User: The target is sterol carrier protein 2 from the Culex pipiens complex.

Target sequence: MSLKSDEVFAKIAKRLENIDPANRQVQQVYKFRITKDGKVVKNWVMDLKAVKLTESDGDAEATLIMDDEIMFAIGTGAMPAKEAMAQDKMEVEGQVELIFLLEPFIASLK

Starting antibody Fv, numbered sequentially along each chain: VH: QVQLVQSGAEVKETGESLNISCKVSGNRFTNYAISWVRQMPGNGLEWMGRILFRDSYTNYRPSFQGHVTISADKSTSTAYLQWRSLKASDTAMYYCARQLASKYKGEYYYRTFLIWGQGTMVTVSS VL: EIVMTQSPLTLPVTPGAPASISCRSSQSLVNSNGFNYLDWYLQKPGQSPQLLIYLASYRFSGVPDRFSGSGSGTDFTLKISRVEAEDVGVYYCMQYLKLNDFGQGTRLEIK

All structures and effects discussed here come from computation, with no experimental measurement.

What does light-chain Y58F do?

Model: It leaves the prediction essentially unchanged. In CDR-L2, Tyr58 rests against target Leu101, whereas phenylalanine only grazes it. Elsewhere, heavy-chain Tyr104 gains a hydrogen bond to the backbone of target Ala60. The tyrosine hydroxyl at 58 seems dispensable, and the starting design remains the current lead.

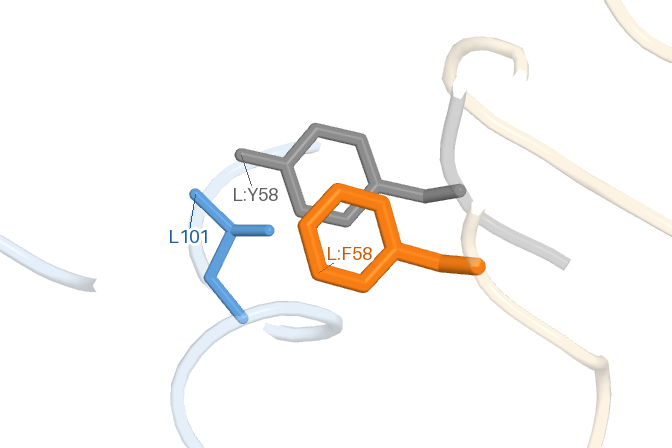
Light-chain Y58F beside target Leu101, with the old side chain gray, the new one orange and the target blue. These views use one predicted model apiece and draw its polar contacts as dashes; a bond that most other predictions lack is treated as absent in the text.

User: What about heavy-chain F29S and R54Q with light-chain F35W?

Model: That design underperforms in silico, and its placement on the target is uncertain. In the lead, heavy-chain Phe29 lies against target Asp88, heavy-chain Arg54 forms a salt bridge with target Glu91, and light-chain Phe35 nestles among target Gln28, Leu98 and Leu101. Lost bulk, lost charge or an oversized ring could each be responsible.

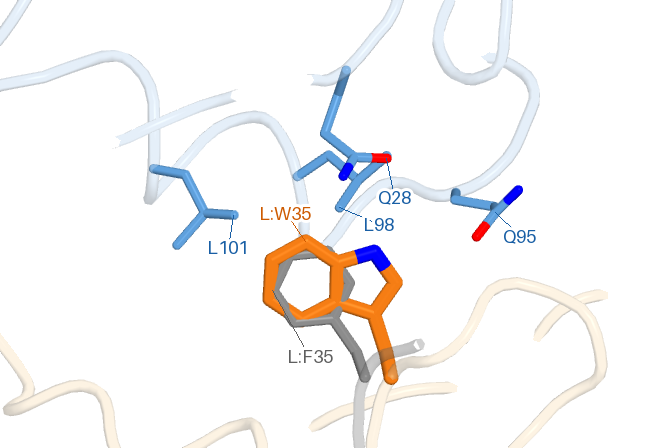
Light-chain F35W laid onto the earlier pose, with target Gln28, Gln95, Leu98 and Leu101.

User: And light-chain Y58I?

Model: It comes out ahead in the prediction and becomes the current lead. Tyrosine meets target Leu101, while isoleucine settles against neighboring Phe100 on the same helix. Since phenylalanine brings no gain here, the benefit probably comes from how the compact, branched side chain fits the target's ring.

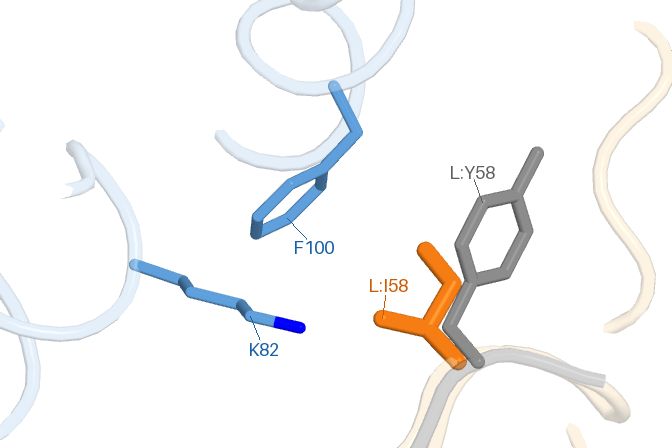
Light-chain Y58I near target Lys82 and Phe100, with the old binder laid onto the new pose.

User: How does heavy-chain Y104T fare?

Model: The mutation is computed to be unfavorable. In the current lead, this CDR-H3 tyrosine touches target Gly94 and hydrogen-bonds to the backbone of target Ala60. Threonine keeps only the Gly94 contact, probably because its hydroxyl cannot reach as far. Heavy-chain Leu100 also loses contact with target Met85.

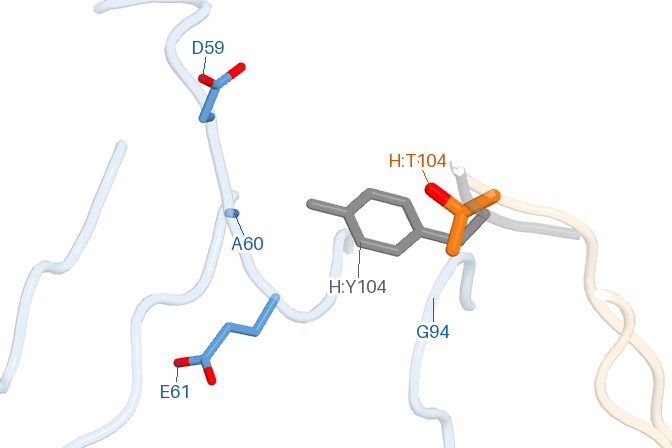
Heavy-chain Y104T with target Asp59, Ala60, Glu61 and Gly94.

User: Suppose heavy-chain L100G is paired with light-chain F35D.

Model: The pair comes out far behind in the prediction, with no reliable binding arrangement. Heavy-chain Leu100 normally covers target Met85, and light-chain Phe35 lies over target Glu97, Leu98 and Leu101. Glycine removes a hydrophobic side chain, while aspartate would bring negative charge beside leucines and a glutamate. Either could be costly.

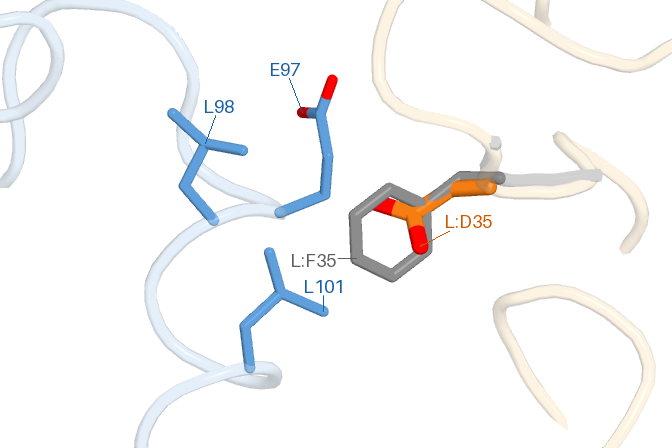
Light-chain F35D laid onto the earlier pose, with target Glu97, Leu98 and Leu101.

User: What happens with heavy-chain Y57E?

Model: It underperforms in silico. Neither residue at this CDR-H2 position touches the target consistently, although light-chain Arg59 loses a backbone hydrogen bond to target Lys82. Local contacts do not explain the result; extra negative charge may simply suit this acidic site poorly.

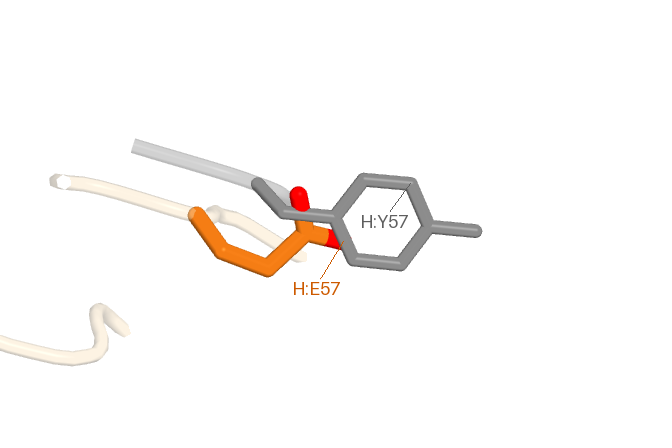
Heavy-chain Y57E, with no target residue close enough to be drawn.

User: Take heavy-chain Y104D and Y109T together with light-chain I58Y.

Model: The prediction is about level, so the current lead stays. Heavy-chain Asp104 keeps the contact with target Gly94 but lacks the bond to Ala60, and position 109 skims that glycine either way. Light-chain Tyr58 returns from target Phe100 to Leu101. New contacts from heavy-chain Val2 and Arg98 to target Ala86, and from heavy-chain Leu100 to target Val96, may offset the losses.

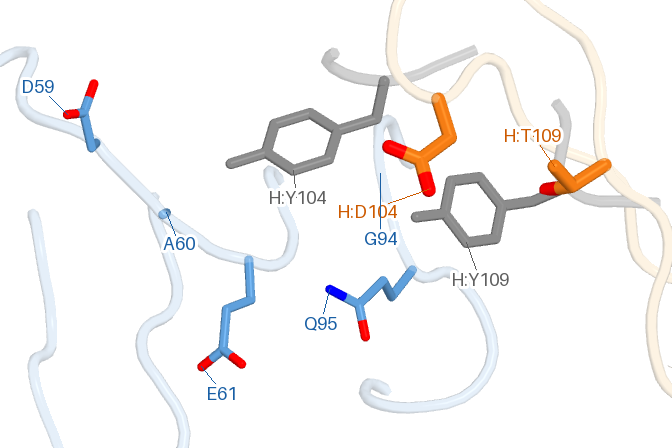
Heavy-chain Y104D and Y109T with target Asp59, Ala60, Glu61, Gly94 and Gln95.

User: What about heavy-chain R111W and L114W with light-chain N33K?

Model: This design outperforms the current lead in silico and replaces it, carrying all three mutations forward. In CDR-H3, Trp111 trades a salt bridge with target Glu97 for broad contact with Val96, Glu97 and Phe100. Heavy-chain Trp114 covers target Met85 as well as the Ala86 that leucine reaches. Large rings plausibly suit these nonpolar helix surfaces.

In CDR-L1, Lys33 gives up asparagine's hydrogen bond to target Glu97, but bonds to target Gln28, forms a salt bridge with Glu61 and lies along Leu98. Heavy-chain Thr30 and Asn31 also gain backbone hydrogen bonds to target Glu91. This comparison alone cannot divide the credit.

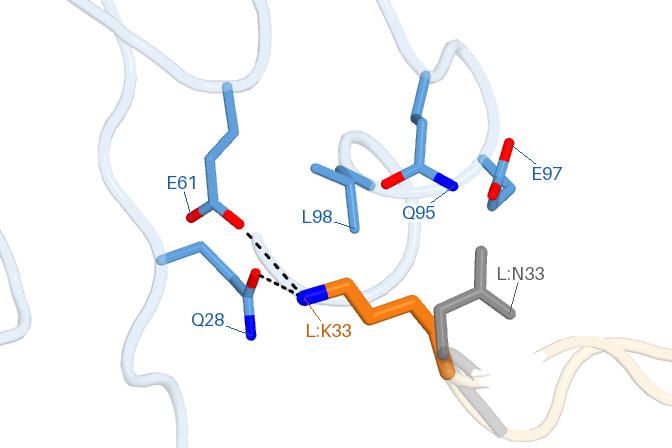
Light-chain N33K with target Gln28, Glu61, Gln95, Glu97 and Leu98.

User: How about heavy-chain Y109G with light-chain N31D and F60M?

Model: Together they are computed to be unfavorable. Glycine forfeits heavy-chain Tyr109's contact with target Gly94 and Gln95. Light-chain Asn31 hydrogen-bonds to target Glu97, whereas aspartate places a like charge beside it, probably causing repulsion. Light-chain Met60 only brushes target Ala86, where phenylalanine sits snugly. The heavy-chain backbone bonds to target Glu91 disappear too, leaving several possible causes.

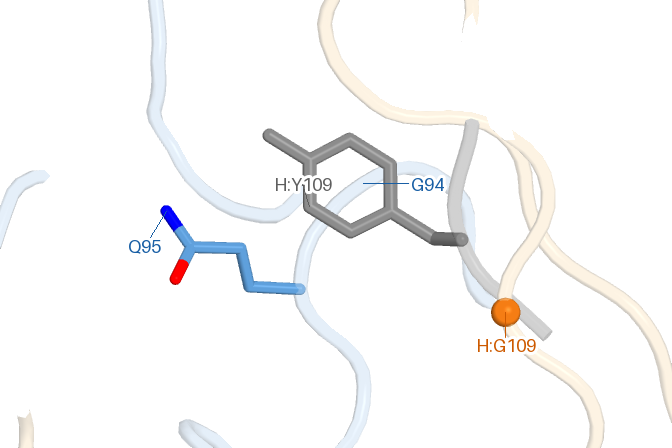
Heavy-chain Y109G with target Gly94 and Gln95.

User: And heavy-chain I115Y with light-chain F60R?

Model: They come out behind in the prediction. Heavy-chain Ile115 hardly reaches target Asp88, and tyrosine adds a hydrogen bond to the backbone of target Ala86. However, light-chain Arg60 loses phenylalanine's contact with that alanine, heavy-chain Trp114 leaves target Met85, and the backbone bonds to target Glu91 go. The new bond apparently cannot compensate.

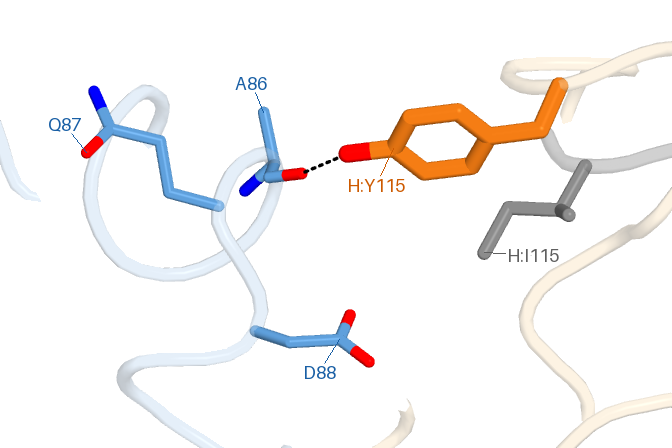
Heavy-chain I115Y with target Ala86, Gln87 and Asp88.

User: What do light-chain N31Y and Y37V do?

Model: The combination underperforms in silico. Both original CDR-L1 residues hydrogen-bond to target Glu97. Tyr31 merely leans against it, and Val37 makes no lasting contact. The antibody also shifts, exchanging heavy-chain backbone bonds to target Glu91 for bonds to Asp88. Leaving the Glu97 carboxylate without these donors may contribute.

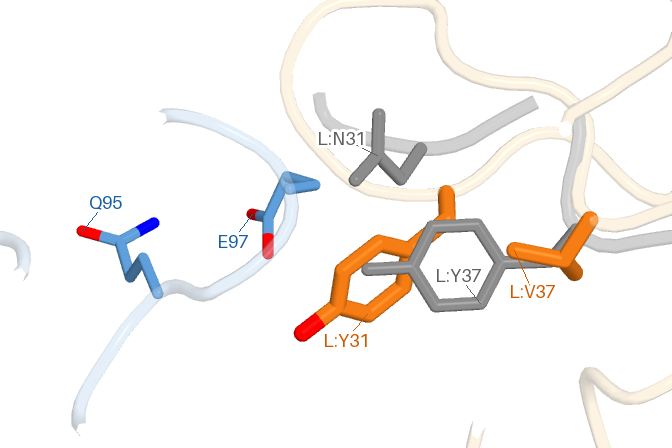
Light-chain N31Y and Y37V with target Gln95 and Glu97.

User: Consider heavy-chain N31R and W111P with light-chain N31I.

Model: This set is computed to be unfavorable. In CDR-H1, Arg31 replaces asparagine's hydrogen bonds to target Glu91 and Glu93 with salt bridges, a reasonable match for that acidic strand. But heavy-chain Pro111 abandons most of the surface tryptophan covers, and light-chain Ile31 cannot bond to target Glu97. The pose moves, and heavy-chain Ser102 loses its bond to target Gly94. Any benefit from arginine is obscured.

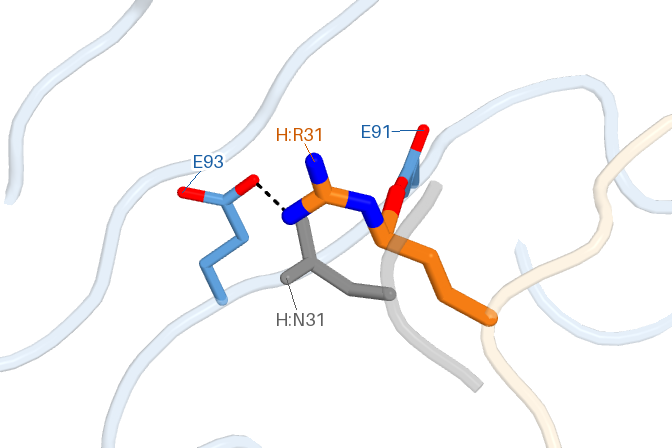
Heavy-chain N31R with target Glu91 and Glu93.

User: What if heavy-chain W111R is made alone?

Model: The reversion comes out behind in the prediction. Tryptophan spans target Val96, Glu97 and Phe100, while arginine touches only Val96 and does not recover its earlier salt bridge. Light-chain Asn31 also loses its bond to target Glu97. This isolates Trp111 as a contributor to the current lead, probably through its broad, flat ring.

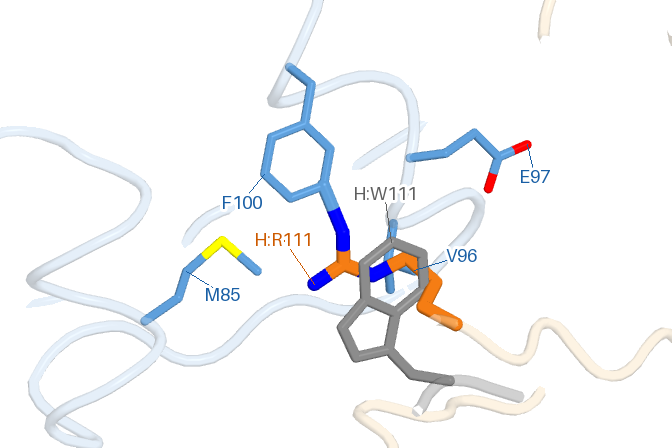
Heavy-chain W111R with target Met85, Val96, Glu97 and Phe100.

User: How do heavy-chain F29K and Y109Q fare with light-chain Y37K?

Model: They are computed to be roughly neutral, and the current lead is kept. Heavy-chain Phe29 lies against target Asp88 and Glu91, heavy-chain Tyr109 against target Gly94 and Gln95, and light-chain Tyr37 bonds to target Glu97. Their replacements make only glancing contact. Heavy-chain Tyr104 moves onto target Gly94 and Gln95, and positive charge near the acids may help, but the contacts do not fully explain the tie.

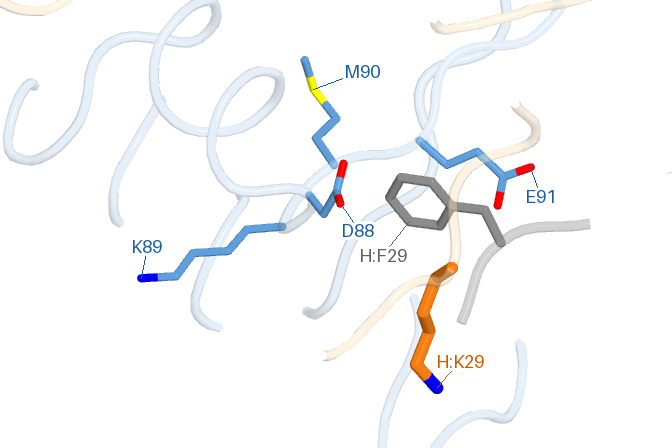
Heavy-chain F29K with target Asp88, Lys89, Met90 and Glu91.

User: What is the effect of heavy-chain S102A?

Model: It underperforms by a wide margin in silico. This CDR-H3 serine touches target Glu93 and hydrogen-bonds to the backbone of Gly94. Alanine touches both but has no hydroxyl to make the bond. The heavy-chain backbone bonds to target Glu91 vanish, as does light-chain Ser61's bond to target Glu83. The hydroxyl therefore seems to anchor the loop and help align the wider interface.

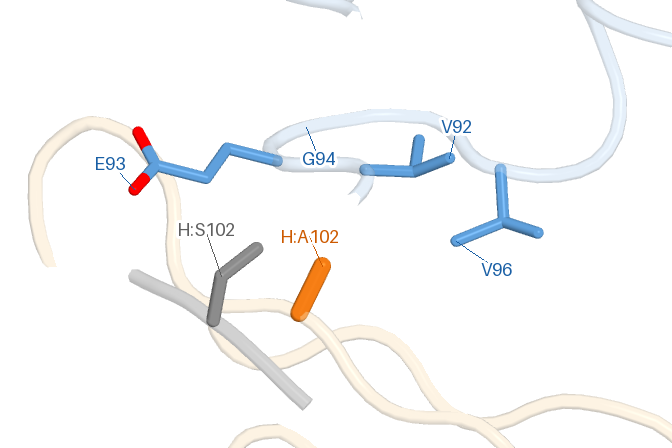
Heavy-chain S102A with target Val92, Glu93, Gly94 and Val96.

User: And heavy-chain Y104W with light-chain I58A?

Model: The prediction puts this pair behind. Heavy-chain Trp104 lies against target Glu61 and Gly94, giving up tyrosine's contact and hydrogen bond with Ala60. Light-chain Ala58 appears too short to reach target Phe100. Each mutation removes an interaction, so neither can be singled out.

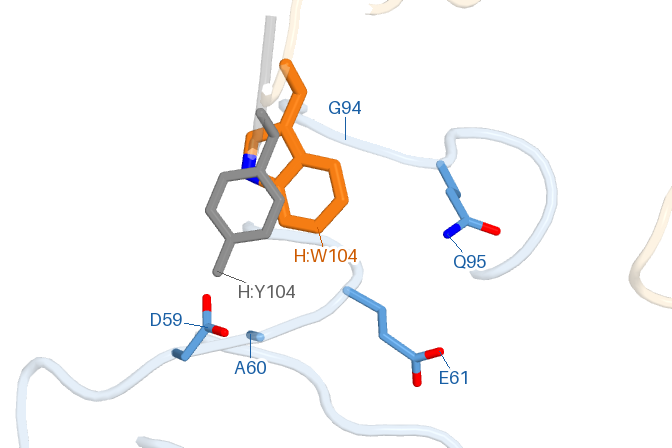
Heavy-chain Y104W with target Asp59, Ala60, Glu61, Gly94 and Gln95.

User: What about heavy-chain R54K with light-chain S61R?

Model: The pair is computed to be favorable and becomes the current lead. In CDR-H2, Lys54 loses arginine's salt bridge with target Glu93 and only skims it. In CDR-L2, Arg61 turns serine's hydrogen bond to target Glu83 into a salt bridge and takes over contact with target Ala86 from light-chain Phe60. Heavy-chain Leu100 also regains target Met85. Arg61 looks the likelier source of the gain, though neither mutation appears alone.

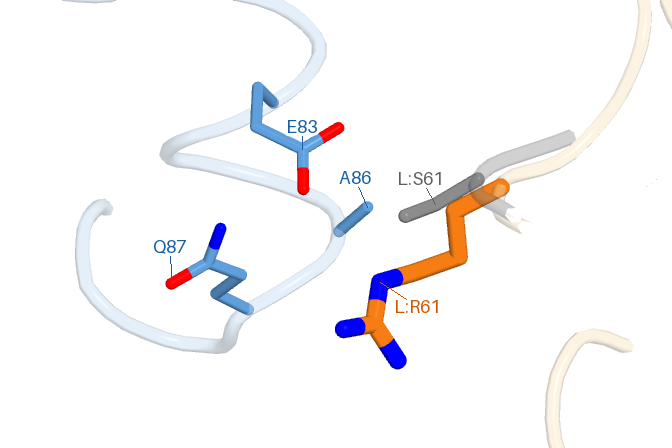
Light-chain S61R with target Glu83, Ala86 and Gln87.

User: Which design is best overall?

Model: That last one, with heavy-chain R54K, R111W and L114W and light-chain N33K, Y58I and S61R. It comes out far ahead of the start in the prediction, with moderate confidence in the modelled interface.

Final sequence: VH: QVQLVQSGAEVKETGESLNISCKVSGNRFTNYAISWVRQMPGNGLEWMGRILFKDSYTNYRPSFQGHVTISADKSTSTAYLQWRSLKASDTAMYYCARQLASKYKGEYYYWTFWIWGQGTMVTVSS VL: EIVMTQSPLTLPVTPGAPASISCRSSQSLVNSKGFNYLDWYLQKPGQSPQLLIYLASIRFRGVPDRFSGSGSGTDFTLKISRVEAEDVGVYYCMQYLKLNDFGQGTRLEIK

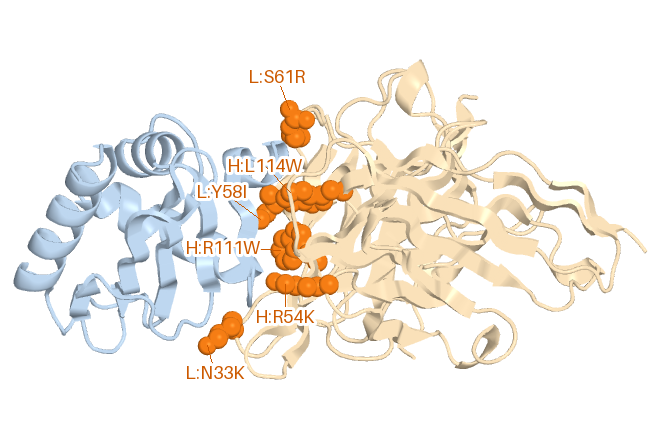
The final complex, with the target pale blue, the binder pale orange and side chains that differ from the start as orange spheres.

User: What does this target want from a binder?

Model: The predictions favor hydrophobic cover for its helices. Heavy-chain Trp111 spans target Val96, Glu97 and Phe100, with branched light-chain Ile58 also meeting Phe100 and light-chain Phe35 reaching Leu101. Heavy-chain Leu100 and Trp114 cover the target's Met85 and Ala86 patch.

They also favor precisely placed hydrogen bonds, above all from small, polar heavy-chain Ser102 to the backbone of target Gly94. Heavy-chain Tyr104 reaches target Ala60, heavy-chain Thr30 and Asn31 hold target Glu91, and light-chain Asn31 and Tyr37 bond to target Glu97, although a design can lose some of these and stay level.

The surrounding acids appear to suit long, positive side chains: light-chain Lys33 for target Glu61, light-chain Arg61 for target Glu83, and heavy-chain Arg98 and Lys105 for target Asp88 and Asp59, respectively.

The predictions argue against removing the heavy-chain Ser102 hydroxyl or replacing heavy-chain Trp111, even with a positive charge. Less directly, they discourage stripping side chains from the hydrophobic patches or placing negative charge beside target Glu97.